# Side-chain substitutions in an antibody Fv against a bacteriocin immunity protein

The target was the bacteriocin immunity protein of Listeria weihenstephanensis.

Target sequence: MEQGSKQLVHELYNSLEQPDMKEVKDALLKVYAKLKDEDSKDNIALIGPLVKFIYFTAFAQKLHFNEEQNKLIGKLSDIGKTAHPEGLLRPSIRPF

Starting Fv (heavy chain H:, light chain L:, each numbered sequentially): VH: EVQLVESGGGLIQPGGSLRLSCAASGLTSSNDYQSWVRQAPGKGLEWVSVILGGDFTIYADSVKGRFTISRDNSKNTLYLQMNSLRAEDTAVYYCARDGNGDESWGQGTLVTVSS VL: DIQMTQSPSSLSASVGDRVTITCQASQDIEKFRNWYQQKPGKAPKLLIYDNSKRDTGVPSRFSGSGSGTDFTFTISSLQPEDIATYYCQQGSYDSLTFGQGTRLEIK

Here is the predicted structure of the unmutated complex.
Amino acid sequence: MEQGSKQLVHELYNSLEQPDMKEVKDALLKVYAKLKDEDSKDNIALIGPLVKFIYFTAFAQKLHFNEEQNKLIGKLSDIGKTAHPEGLLRPSIRPF
Amino acid sequence: EVQLVESGGGLIQPGGSLRLSCAASGLTSSNDYQSWVRQAPGKGLEWVSVILGGDFTIYADSVKGRFTISRDNSKNTLYLQMNSLRAEDTAVYYCARDGNGDESWGQGTLVTVSS
Amino acid sequence: DIQMTQSPSSLSASVGDRVTITCQASQDIEKFRNWYQQKPGKAPKLLIYDNSKRDTGVPSRFSGSGSGTDFTFTISSLQPEDIATYYCQQGSYDSLTFGQGTRLEIK
């Protein structure tokens, strides 16, 4: 039942057809290149900051996600919270 | 149109606590971005906190550790729990909400922190 | 924290004038540059978001531009209803700050 984070990032990237999604797509691609095929603590450590970056970018640029996109971001959010929701989601998302 | 109404402001002594509420009506989404912004009497705007999608929260340095932003989407209400209040927290507190490029603001609730 | 320097602190202009207000951040702004209008006794109103985009229902005489640490807000032809205090706001990924405001009056 469980999709891996790498597959979810791939699907989200492909779903973003709108021209205003460039910054979100660039971040998805950068993280995708670092993800391992199986989810690990290393993958989860990347996914938490990625999700925060996506939501903050959407806030800043007033981006709108459709129903499919929101589901994918939600699944990634759940994965990113499984290790240490507060500690691993600490504020700097720039390093990736 | 989304309408926002703040409540819970009042007079409190330093060190005290207050909880502000911001009730929303109209068409809203659980992933809307919701903020608290304050304005001391006769002064400029100061951002306090925002809650994002996925319930990620960000705080101004001046309130970290003392204030907590939260929301109850079933009641369509945003909250600000303010603890360890100081005189410099005296301000009108506004809530703001934005989900699709249409930012709405409440009319503010006054918090006065004084002996 | 990023410090914001907004200029001028007050301004008097005639109806029909072009008005320009500037903000300078202490370091590069990563995410957004916003402009707000606040009339006396009222809540702030967002006019410009993400550097140059007008919010819903904002008249075309209001515009924004800028890059790096500097950004500007322009009213192309001042109207009587534009009397207000204007605030810039910057957003970096963990920091949102307002400028100190510019009070705009009509001569």

All structures and all effects on binding described here were computed predictions, and none was measured.

## Trial 1: H:Gly101 to Leu, L:Glu30 to Asp, L:Phe32 to Asp

With H:Gly101 to Leu, L:Glu30 to Asp and L:Phe32 to Asp introduced, predicted affinity fell sharply from that of the starting design, which remained the baseline. The variant could not be placed reliably on the target. H:Gly101 had grazed target Lys62, L:Glu30 had formed a salt bridge with target Arg94, and L:Phe32 had rested against target Phe56, Phe59 and Ala60. Putting a carboxylate against that hydrophobic patch was a plausible cause, though not an isolated one.

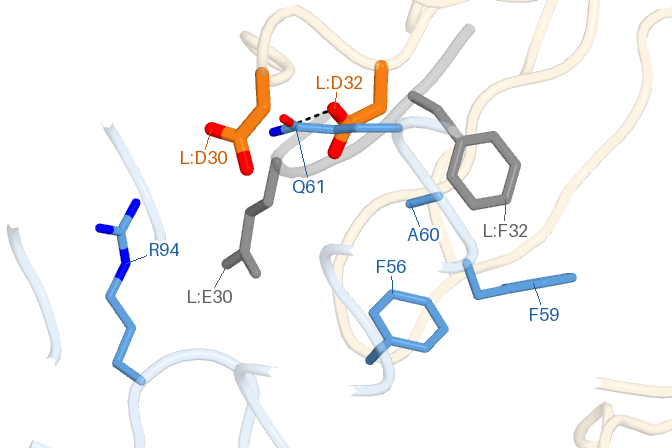
L:Phe32 to Asp and L:Glu30 to Asp near target Phe56, Phe59, Ala60 and Arg94, with old side chains gray, new ones orange and target residues blue. Here and below, any dashes link polar atoms that lie close in one sampled model; only those that persist from model to model count as bonds in the text.

## Trial 2: H:Gly54 to Asp, L:Glu30 to Ile, L:Ser92 to Asn

There was reason to expect that H:Gly54 to Asp, L:Glu30 to Ile and L:Ser92 to Asn left binding about the same, so the baseline stood. The H:Gly54 backbone hydrogen bond to target Lys81 and the L:Glu30 salt bridge both disappeared, while L:Asn92, like the serine, only brushed target Phe56. Either those polar contacts were worth little, or a new hydrogen bond from H:Asn31 to target Asn70 compensated.

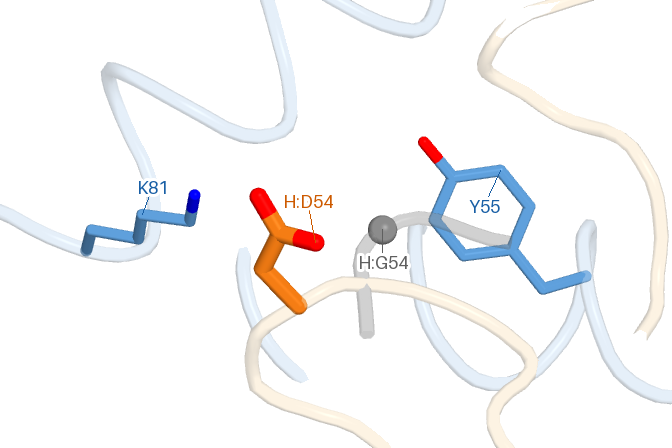
H:Gly54 to Asp beside target Tyr55 and Lys81.

## Trial 3: H:Asn31 to Thr, L:Ser92 to Phe

Were the binder to take on H:Asn31 to Thr and L:Ser92 to Phe, the predicted result would be a large loss of binding. H:Thr31 stayed marginal at target Asn70, and L:Phe92 only skimmed target Phe56 and Arg94. Nearby, L:Lys31 lost target Phe56 and L:Phe32 lost target Phe59. The new ring may have disturbed its neighbours without finding a seat of its own.

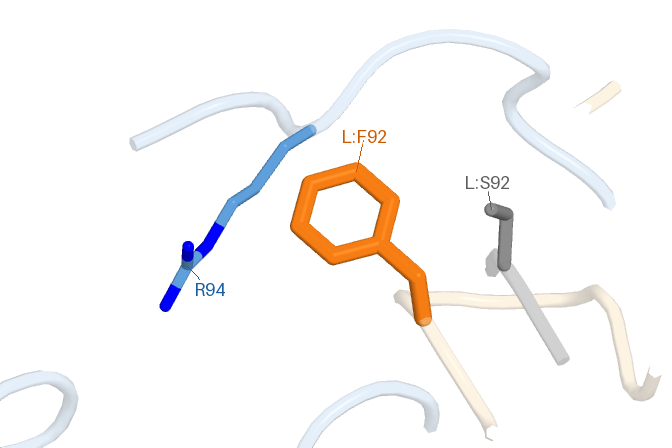
L:Ser92 to Phe near target Arg94.

## Trial 4: H:Gly54 to Leu, L:Tyr49 to Gly, L:Tyr93 to Ser

For H:Gly54 to Leu, L:Tyr49 to Gly and L:Tyr93 to Ser, the prediction was greatly reduced binding. The leucine gave up the backbone bond to target Lys81. Removing the L:Tyr49 ring ended its contact with target Gln61 and Lys62, and L:Ser93 met target Phe53 where the tyrosine had covered Phe56 and Arg94. The binder shifted, and the lost aromatic surface probably contributed to the decline.

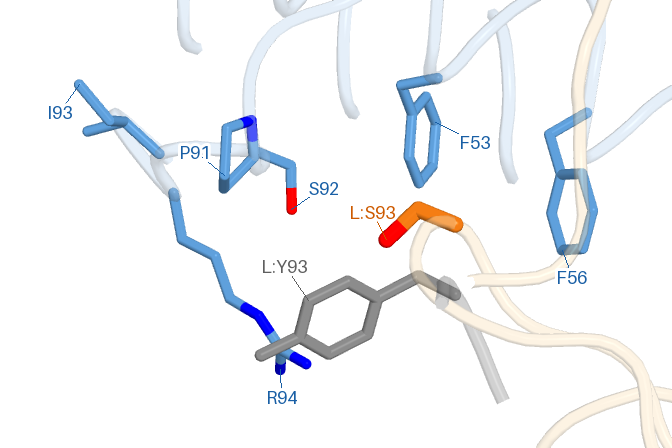
L:Tyr93 to Ser near target Phe53, Phe56 and Arg94.

## Trial 5: H:Phe56 to Gly, H:Asn100 to Leu

Once H:Phe56 to Gly and H:Asn100 to Leu were in place, modelled affinity fell. The phenylalanine had spanned target Val51, Lys52, Tyr55 and Leu89, whereas glycine hardly reached Tyr55. H:Leu100 made firmer contact with target His64 than the asparagine had, and the shifted pose added hydrogen bonds, but these apparently did not repay the lost hydrophobic cover.

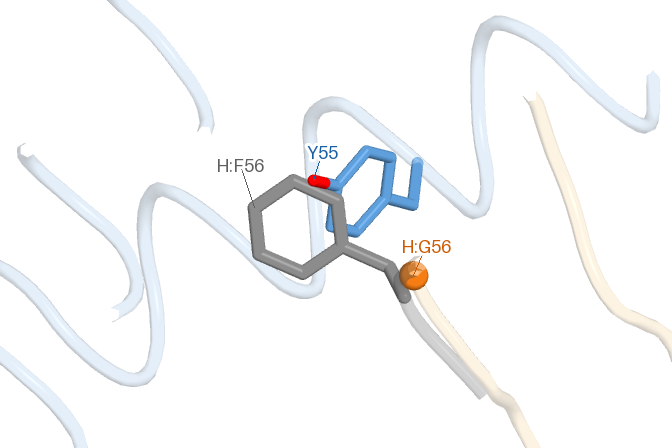
H:Phe56 to Gly beside target Tyr55, with the old binder laid onto the new pose.

## Trial 6: H:Gly54 to Leu, L:Phe32 to Tyr

H:Gly54 to Leu with L:Phe32 to Tyr was expected to make binding much weaker. The leucine again traded the bond to target Lys81 for glancing contacts. L:Tyr32 hydrogen-bonded to target Thr57 and kept Ala60, but left Phe56 and Phe59. Leucine at H:54 had now accompanied a large decline twice, whereas aspartate had been tolerated, hinting that greasy bulk was unsuitable there.

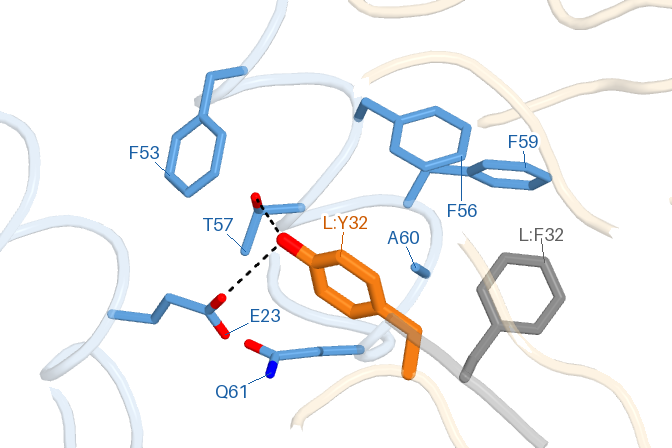
L:Phe32 to Tyr near target Phe56, Thr57, Phe59 and Ala60.

## Trial 7: H:Gly53 to Pro, H:Gly101 to Glu, L:Glu30 to Gly

Adopting H:Gly53 to Pro, H:Gly101 to Glu and L:Glu30 to Gly would, by prediction, bring a loss of binding. The proline settled against target Tyr55, which glycine had only grazed, but H:Glu101 found no stable partner and L:Gly30 let go of target Arg94. The pose moved, and H:Asp98 lost its salt bridge to target Lys62. No single substitution could be blamed.

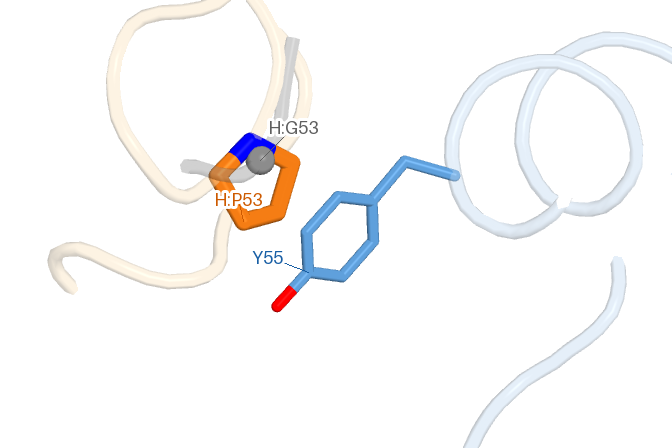
H:Gly53 to Pro beside target Tyr55.

## Trial 8: H:Ile58 to Ala, L:Tyr93 to Gly

The computed call on H:Ile58 to Ala and L:Tyr93 to Gly was reduced binding. Both original side chains had leaned on target Phe56, and the tyrosine on target Arg94 too. The alanine fell short of the target and the glycine scarcely met Phe56. With nothing gained elsewhere, uncovering that ring was a likely cost.

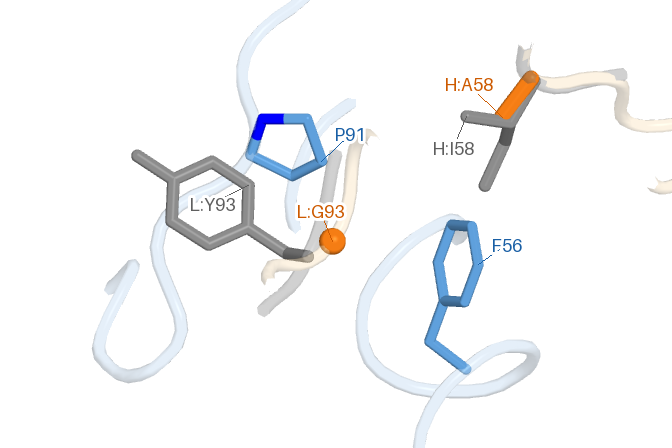
L:Tyr93 to Gly and H:Ile58 to Ala near target Phe56 and Pro91, with the old binder laid onto the new pose.

## Trial 9: L:Tyr49 to Leu, L:Ser92 to Tyr

With L:Tyr49 to Leu and L:Ser92 to Tyr introduced, predicted affinity dropped. The leucine kept target Lys62 but lost Gln61, while L:Tyr92 lay against target Arg94 and hydrogen-bonded to it. The H:Asp98 salt bridge to target Lys62 also broke. The disturbance around Gln61 and Lys62 may have outweighed the new arginine contact.

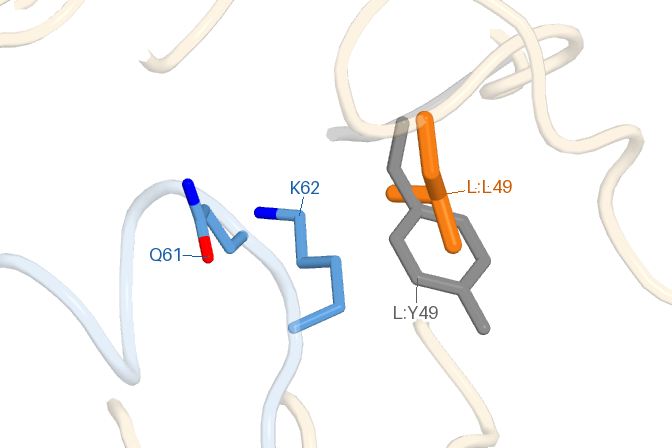
L:Tyr49 to Leu beside target Gln61 and Lys62, with the old binder laid onto the new pose.

## Trial 10: H:Tyr33 to Phe, H:Ile58 to Phe

There was reason to expect weaker binding from H:Tyr33 to Phe and H:Ile58 to Phe, and the starting design remained the baseline. H:Phe33 kept the tyrosine's contacts with target Ala58 and Phe59, and H:Phe58 added target Lys52 to the isoleucine's contact with Phe56. The contacts did not explain the decline.

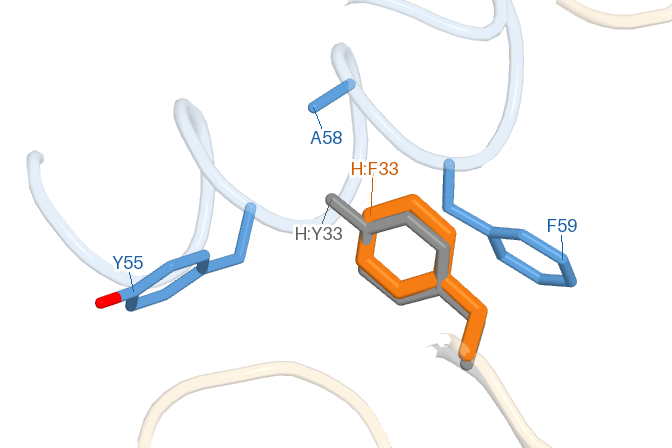
H:Tyr33 to Phe near target Tyr55, Ala58 and Phe59.

## Trial 11: H:Leu52 to Phe, H:Gly53 to Asp, L:Tyr93 to Phe

Were the binder to carry H:Leu52 to Phe, H:Gly53 to Asp and L:Tyr93 to Phe, the modelled result would be a severe loss of binding. H:Phe52 met the same target residues as leucine (Tyr55, Phe56 and Phe59), and H:Asp53 made a backbone hydrogen bond to Tyr55. L:Phe93 left target Phe56 for a site including Pro49, Phe53 and Ser92. H:Val50 lost target Phe59, so crowding in the core was possible, but the many new contacts offered no clear explanation.

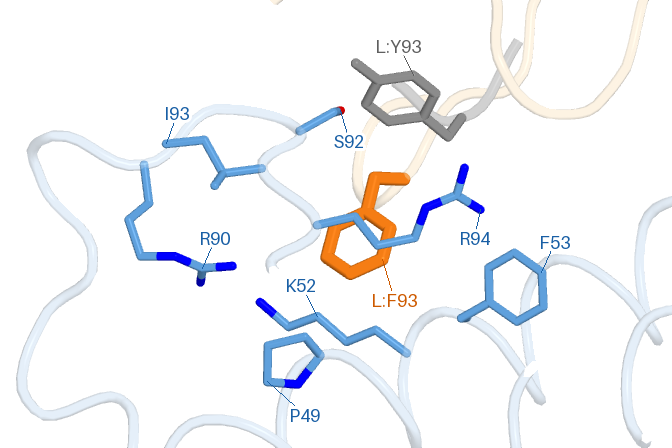
L:Tyr93 to Phe among target Pro49, Lys52, Phe53, Ser92 and Arg94.

## Trial 12: H:Ile58 to Phe, L:Ser92 to Tyr

For H:Ile58 to Phe and L:Ser92 to Tyr, the prediction was enhanced binding, and the pair entered the baseline. H:Phe58 again reached target Lys52 and Phe56, while L:Tyr92, like the serine, only brushed Phe56. H:Trp47 joined the contacts with target Phe56, and H:Tyr33 hydrogen-bonded to the target Leu63 backbone, although salt bridges to target Glu23 and Lys62 were lost. Both substitutions had appeared in earlier declines, suggesting that their partners there, H:Tyr33 to Phe and L:Tyr49 to Leu, had been costly.

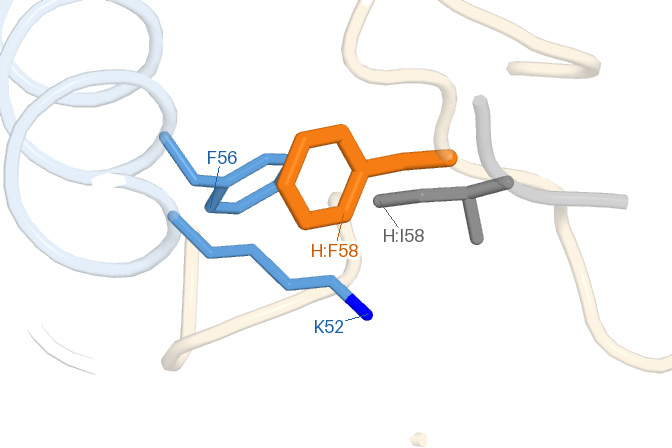
H:Ile58 to Phe beside target Lys52 and Phe56.

## Trial 13: H:Asn31 to Tyr, H:Phe56 to Ile, H:Asn100 to Pro

With H:Asn31 to Tyr, H:Phe56 to Ile and H:Asn100 to Pro introduced, computed affinity rose, and all three were carried forward. H:Tyr31 kept the contact with target Asn70. H:Ile56 covered less than phenylalanine but, unlike the earlier glycine, held target Lys52 and Tyr55. H:Pro100 sat against target His64, which gained backbone hydrogen bonds from H:Asp98 and H:Gly99 while losing that from H:Gly101. Proline may have stiffened CDR-H3 in a suitable shape, though its share of the gain was unknown.

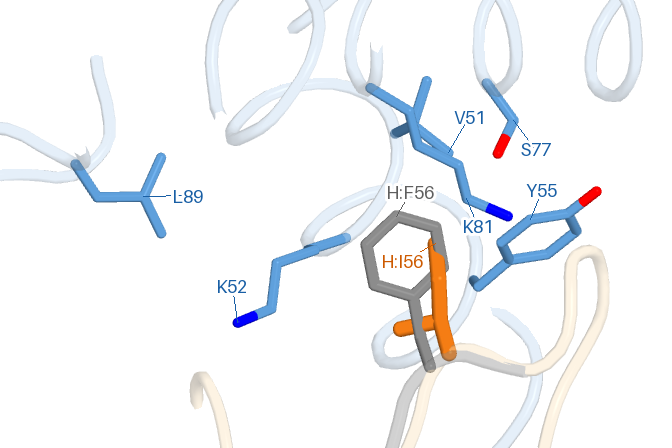
H:Phe56 to Ile near target Val51, Lys52, Tyr55 and Lys81.

## Trial 14: H:Gln34 to Glu, L:Phe32 to Tyr, L:Ser95 to Asn

H:Gln34 to Glu, L:Phe32 to Tyr and L:Ser95 to Asn were expected to make binding far weaker than in the new baseline. Neither residue at H:34 engaged the target, and L:95 remained marginal at target Phe56. In the baseline L:Phe32 had come to lie against target Glu23, Thr57, Ala60 and Gln61, of which tyrosine kept only Gln61. Hydrogen bonds from H:Gly54 to target Lys81 and L:Asp50 to target Gln61 vanished too. The new charge at H:34 might also have acted indirectly.

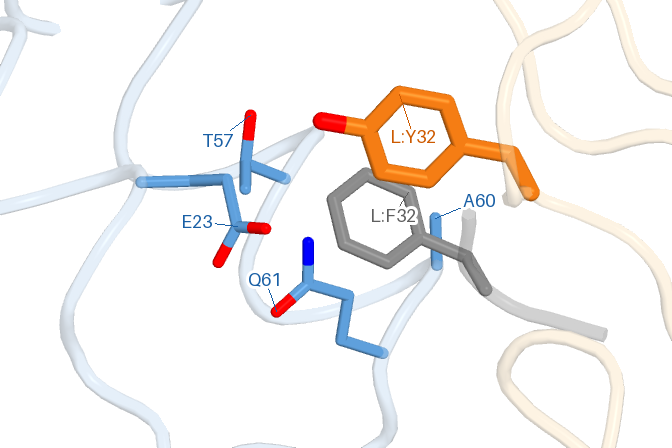
L:Phe32 to Tyr near target Glu23, Thr57, Ala60 and Gln61.

## Trial 15: L:Tyr49 to Phe, L:Asp50 to Glu, L:Leu96 to Lys

Taking on L:Tyr49 to Phe, L:Asp50 to Glu and L:Leu96 to Lys would bring a large predicted loss of binding. No dependable pose emerged. L:Tyr49 had flanked target Lys62, L:Asp50 had hydrogen-bonded to target Gln61, and L:Leu96 had nestled against target Phe56, Phe59 and Ala60. The first two substitutions were conservative, making a charged lysine in the hydrophobic centre the leading suspect.

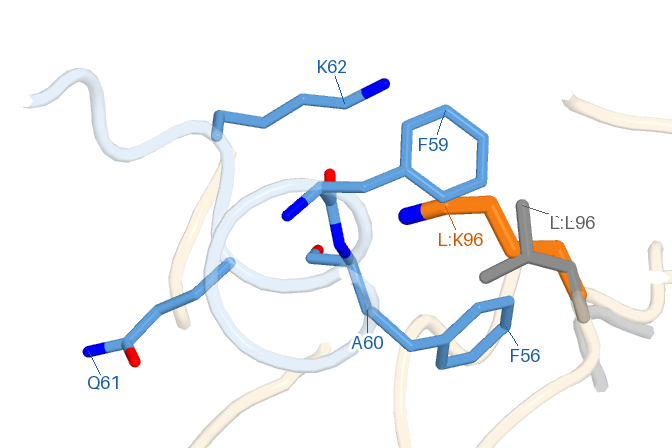
L:Leu96 to Lys near target Phe56, Phe59 and Ala60, with the variant laid onto the earlier design's pose.

## Trial 16: H:Gly53 to Phe, H:Asp98 to Glu, H:Gly99 to Asn

The modelled call on H:Gly53 to Phe, H:Asp98 to Glu and H:Gly99 to Asn was reduced binding. H:Phe53 gained contact with target Tyr55. The longer H:Glu98 touched target Phe59 and kept the salt bridge to Lys62, which the baseline had regained, but neither it nor H:Asn99 preserved the hydrogen bonds to target His64. That bonding probably depended on the short acid and the glycine's backbone freedom.

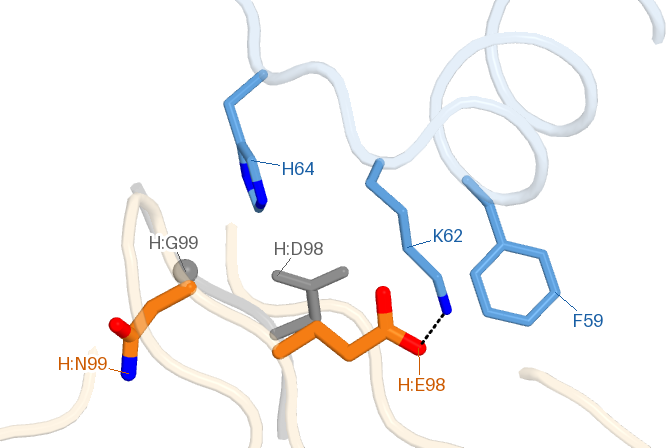
H:Asp98 to Glu and H:Gly99 to Asn near target Phe59, Lys62 and His64.

## Trial 17: H:Tyr33 to Phe, L:Phe32 to Tyr

With H:Tyr33 to Phe and L:Phe32 to Tyr introduced, predicted affinity fell steeply. H:Phe33 stayed on target Ala58 and Phe59 but lost His64 and the hydrogen bond to the Leu63 backbone. L:Tyr32 hydrogen-bonded to target Glu23, while L:Asp50 again lost its bond to target Gln61. Removing the H:Tyr33 hydroxyl had now twice accompanied a decline, though the baseline in trial 10 had lacked the Leu63 bond.

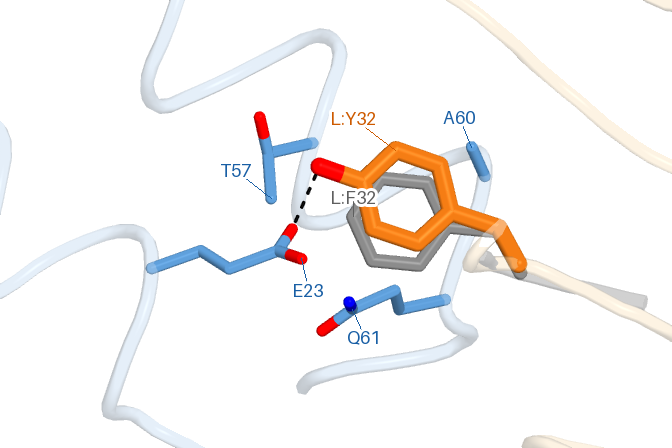
L:Phe32 to Tyr beside target Glu23, Thr57, Ala60 and Gln61.

## Trial 18: H:Gly53 to Pro, L:Phe32 to Tyr, L:Asp50 to Asn

There was reason to expect that H:Gly53 to Pro, L:Phe32 to Tyr and L:Asp50 to Asn made binding stronger, and this became the baseline. The proline took up contact with target Tyr55 as H:Ile56 released it. L:Tyr32 kept only target Gln61, and L:Asn50 lost the aspartate's hydrogen bond there, lying loosely near target Asp20, Gln61 and Leu63. Neutralizing L:50 may have eased repulsion from Asp20 or accommodated the tyrosine, which had fared badly whenever the aspartate was present. The contacts alone did not account for the gain.

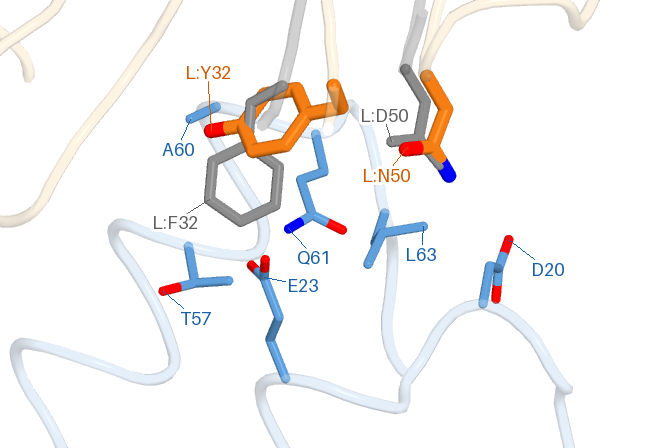
L:Phe32 to Tyr and L:Asp50 to Asn near target Asp20, Glu23, Gln61 and Leu63.

## The resulting design and the target's preferences

The best design came from trial 18 and retained the substitutions of trials 12 and 13. It had a confidently modelled interface and was predicted to bind far better than the starting Fv.

Final sequence: VH: EVQLVESGGGLIQPGGSLRLSCAASGLTSSYDYQSWVRQAPGKGLEWVSVILPGDITFYADSVKGRFTISRDNSKNTLYLQMNSLRAEDTAVYYCARDGPGDESWGQGTLVTVSS VL: DIQMTQSPSSLSASVGDRVTITCQASQDIEKYRNWYQQKPGKAPKLLIYNNSKRDTGVPSRFSGSGSGTDFTFTISSLQPEDIATYYCQQGYYDSLTFGQGTRLEIK

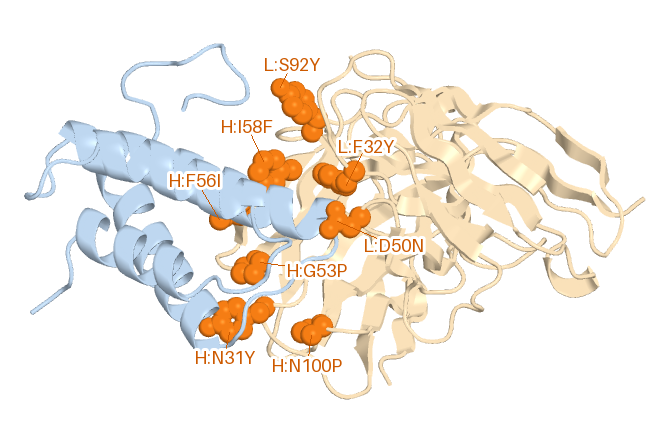
The whole final complex, with the target pale blue, the binder pale orange and side chains that differ from the start as orange spheres.

The predictions favored hydrophobic cover over the target's helical face of Tyr55, Phe56, Phe59 and Ala60. H:Val50, H:Leu52 and L:Leu96 supplied aliphatic surface, and H:Tyr33, H:Trp47 and H:Phe58 supplied rings. At the edge, H:Pro53 met target Tyr55 and H:Ile56 met target Lys52.

The adjoining target loop favored well-placed polar groups: the H:Tyr33 hydroxyl for the Leu63 backbone, and H:Asp98 and H:Gly99, followed by H:Pro100, for His64. Target Lys62 ended up flanked by L:Tyr49, salt-bridged to H:Glu103 and hydrogen-bonded to L:Tyr36. Further out, L:Tyr93 covered target Ile93 and Arg94, L:Lys53 paired with target Asp20, and the H:Gly54 backbone bonded to target Lys81.

The predictions argued against charges facing the hydrophobic patch, trimming the side chains around it, leucine at H:54, and replacing the tyrosines at H:33, L:49 or L:93. Tyrosine at L:32 was favored only alongside H:Pro53 and L:Asn50. Since substitutions always came in groups, these preferences remained inferences about combinations.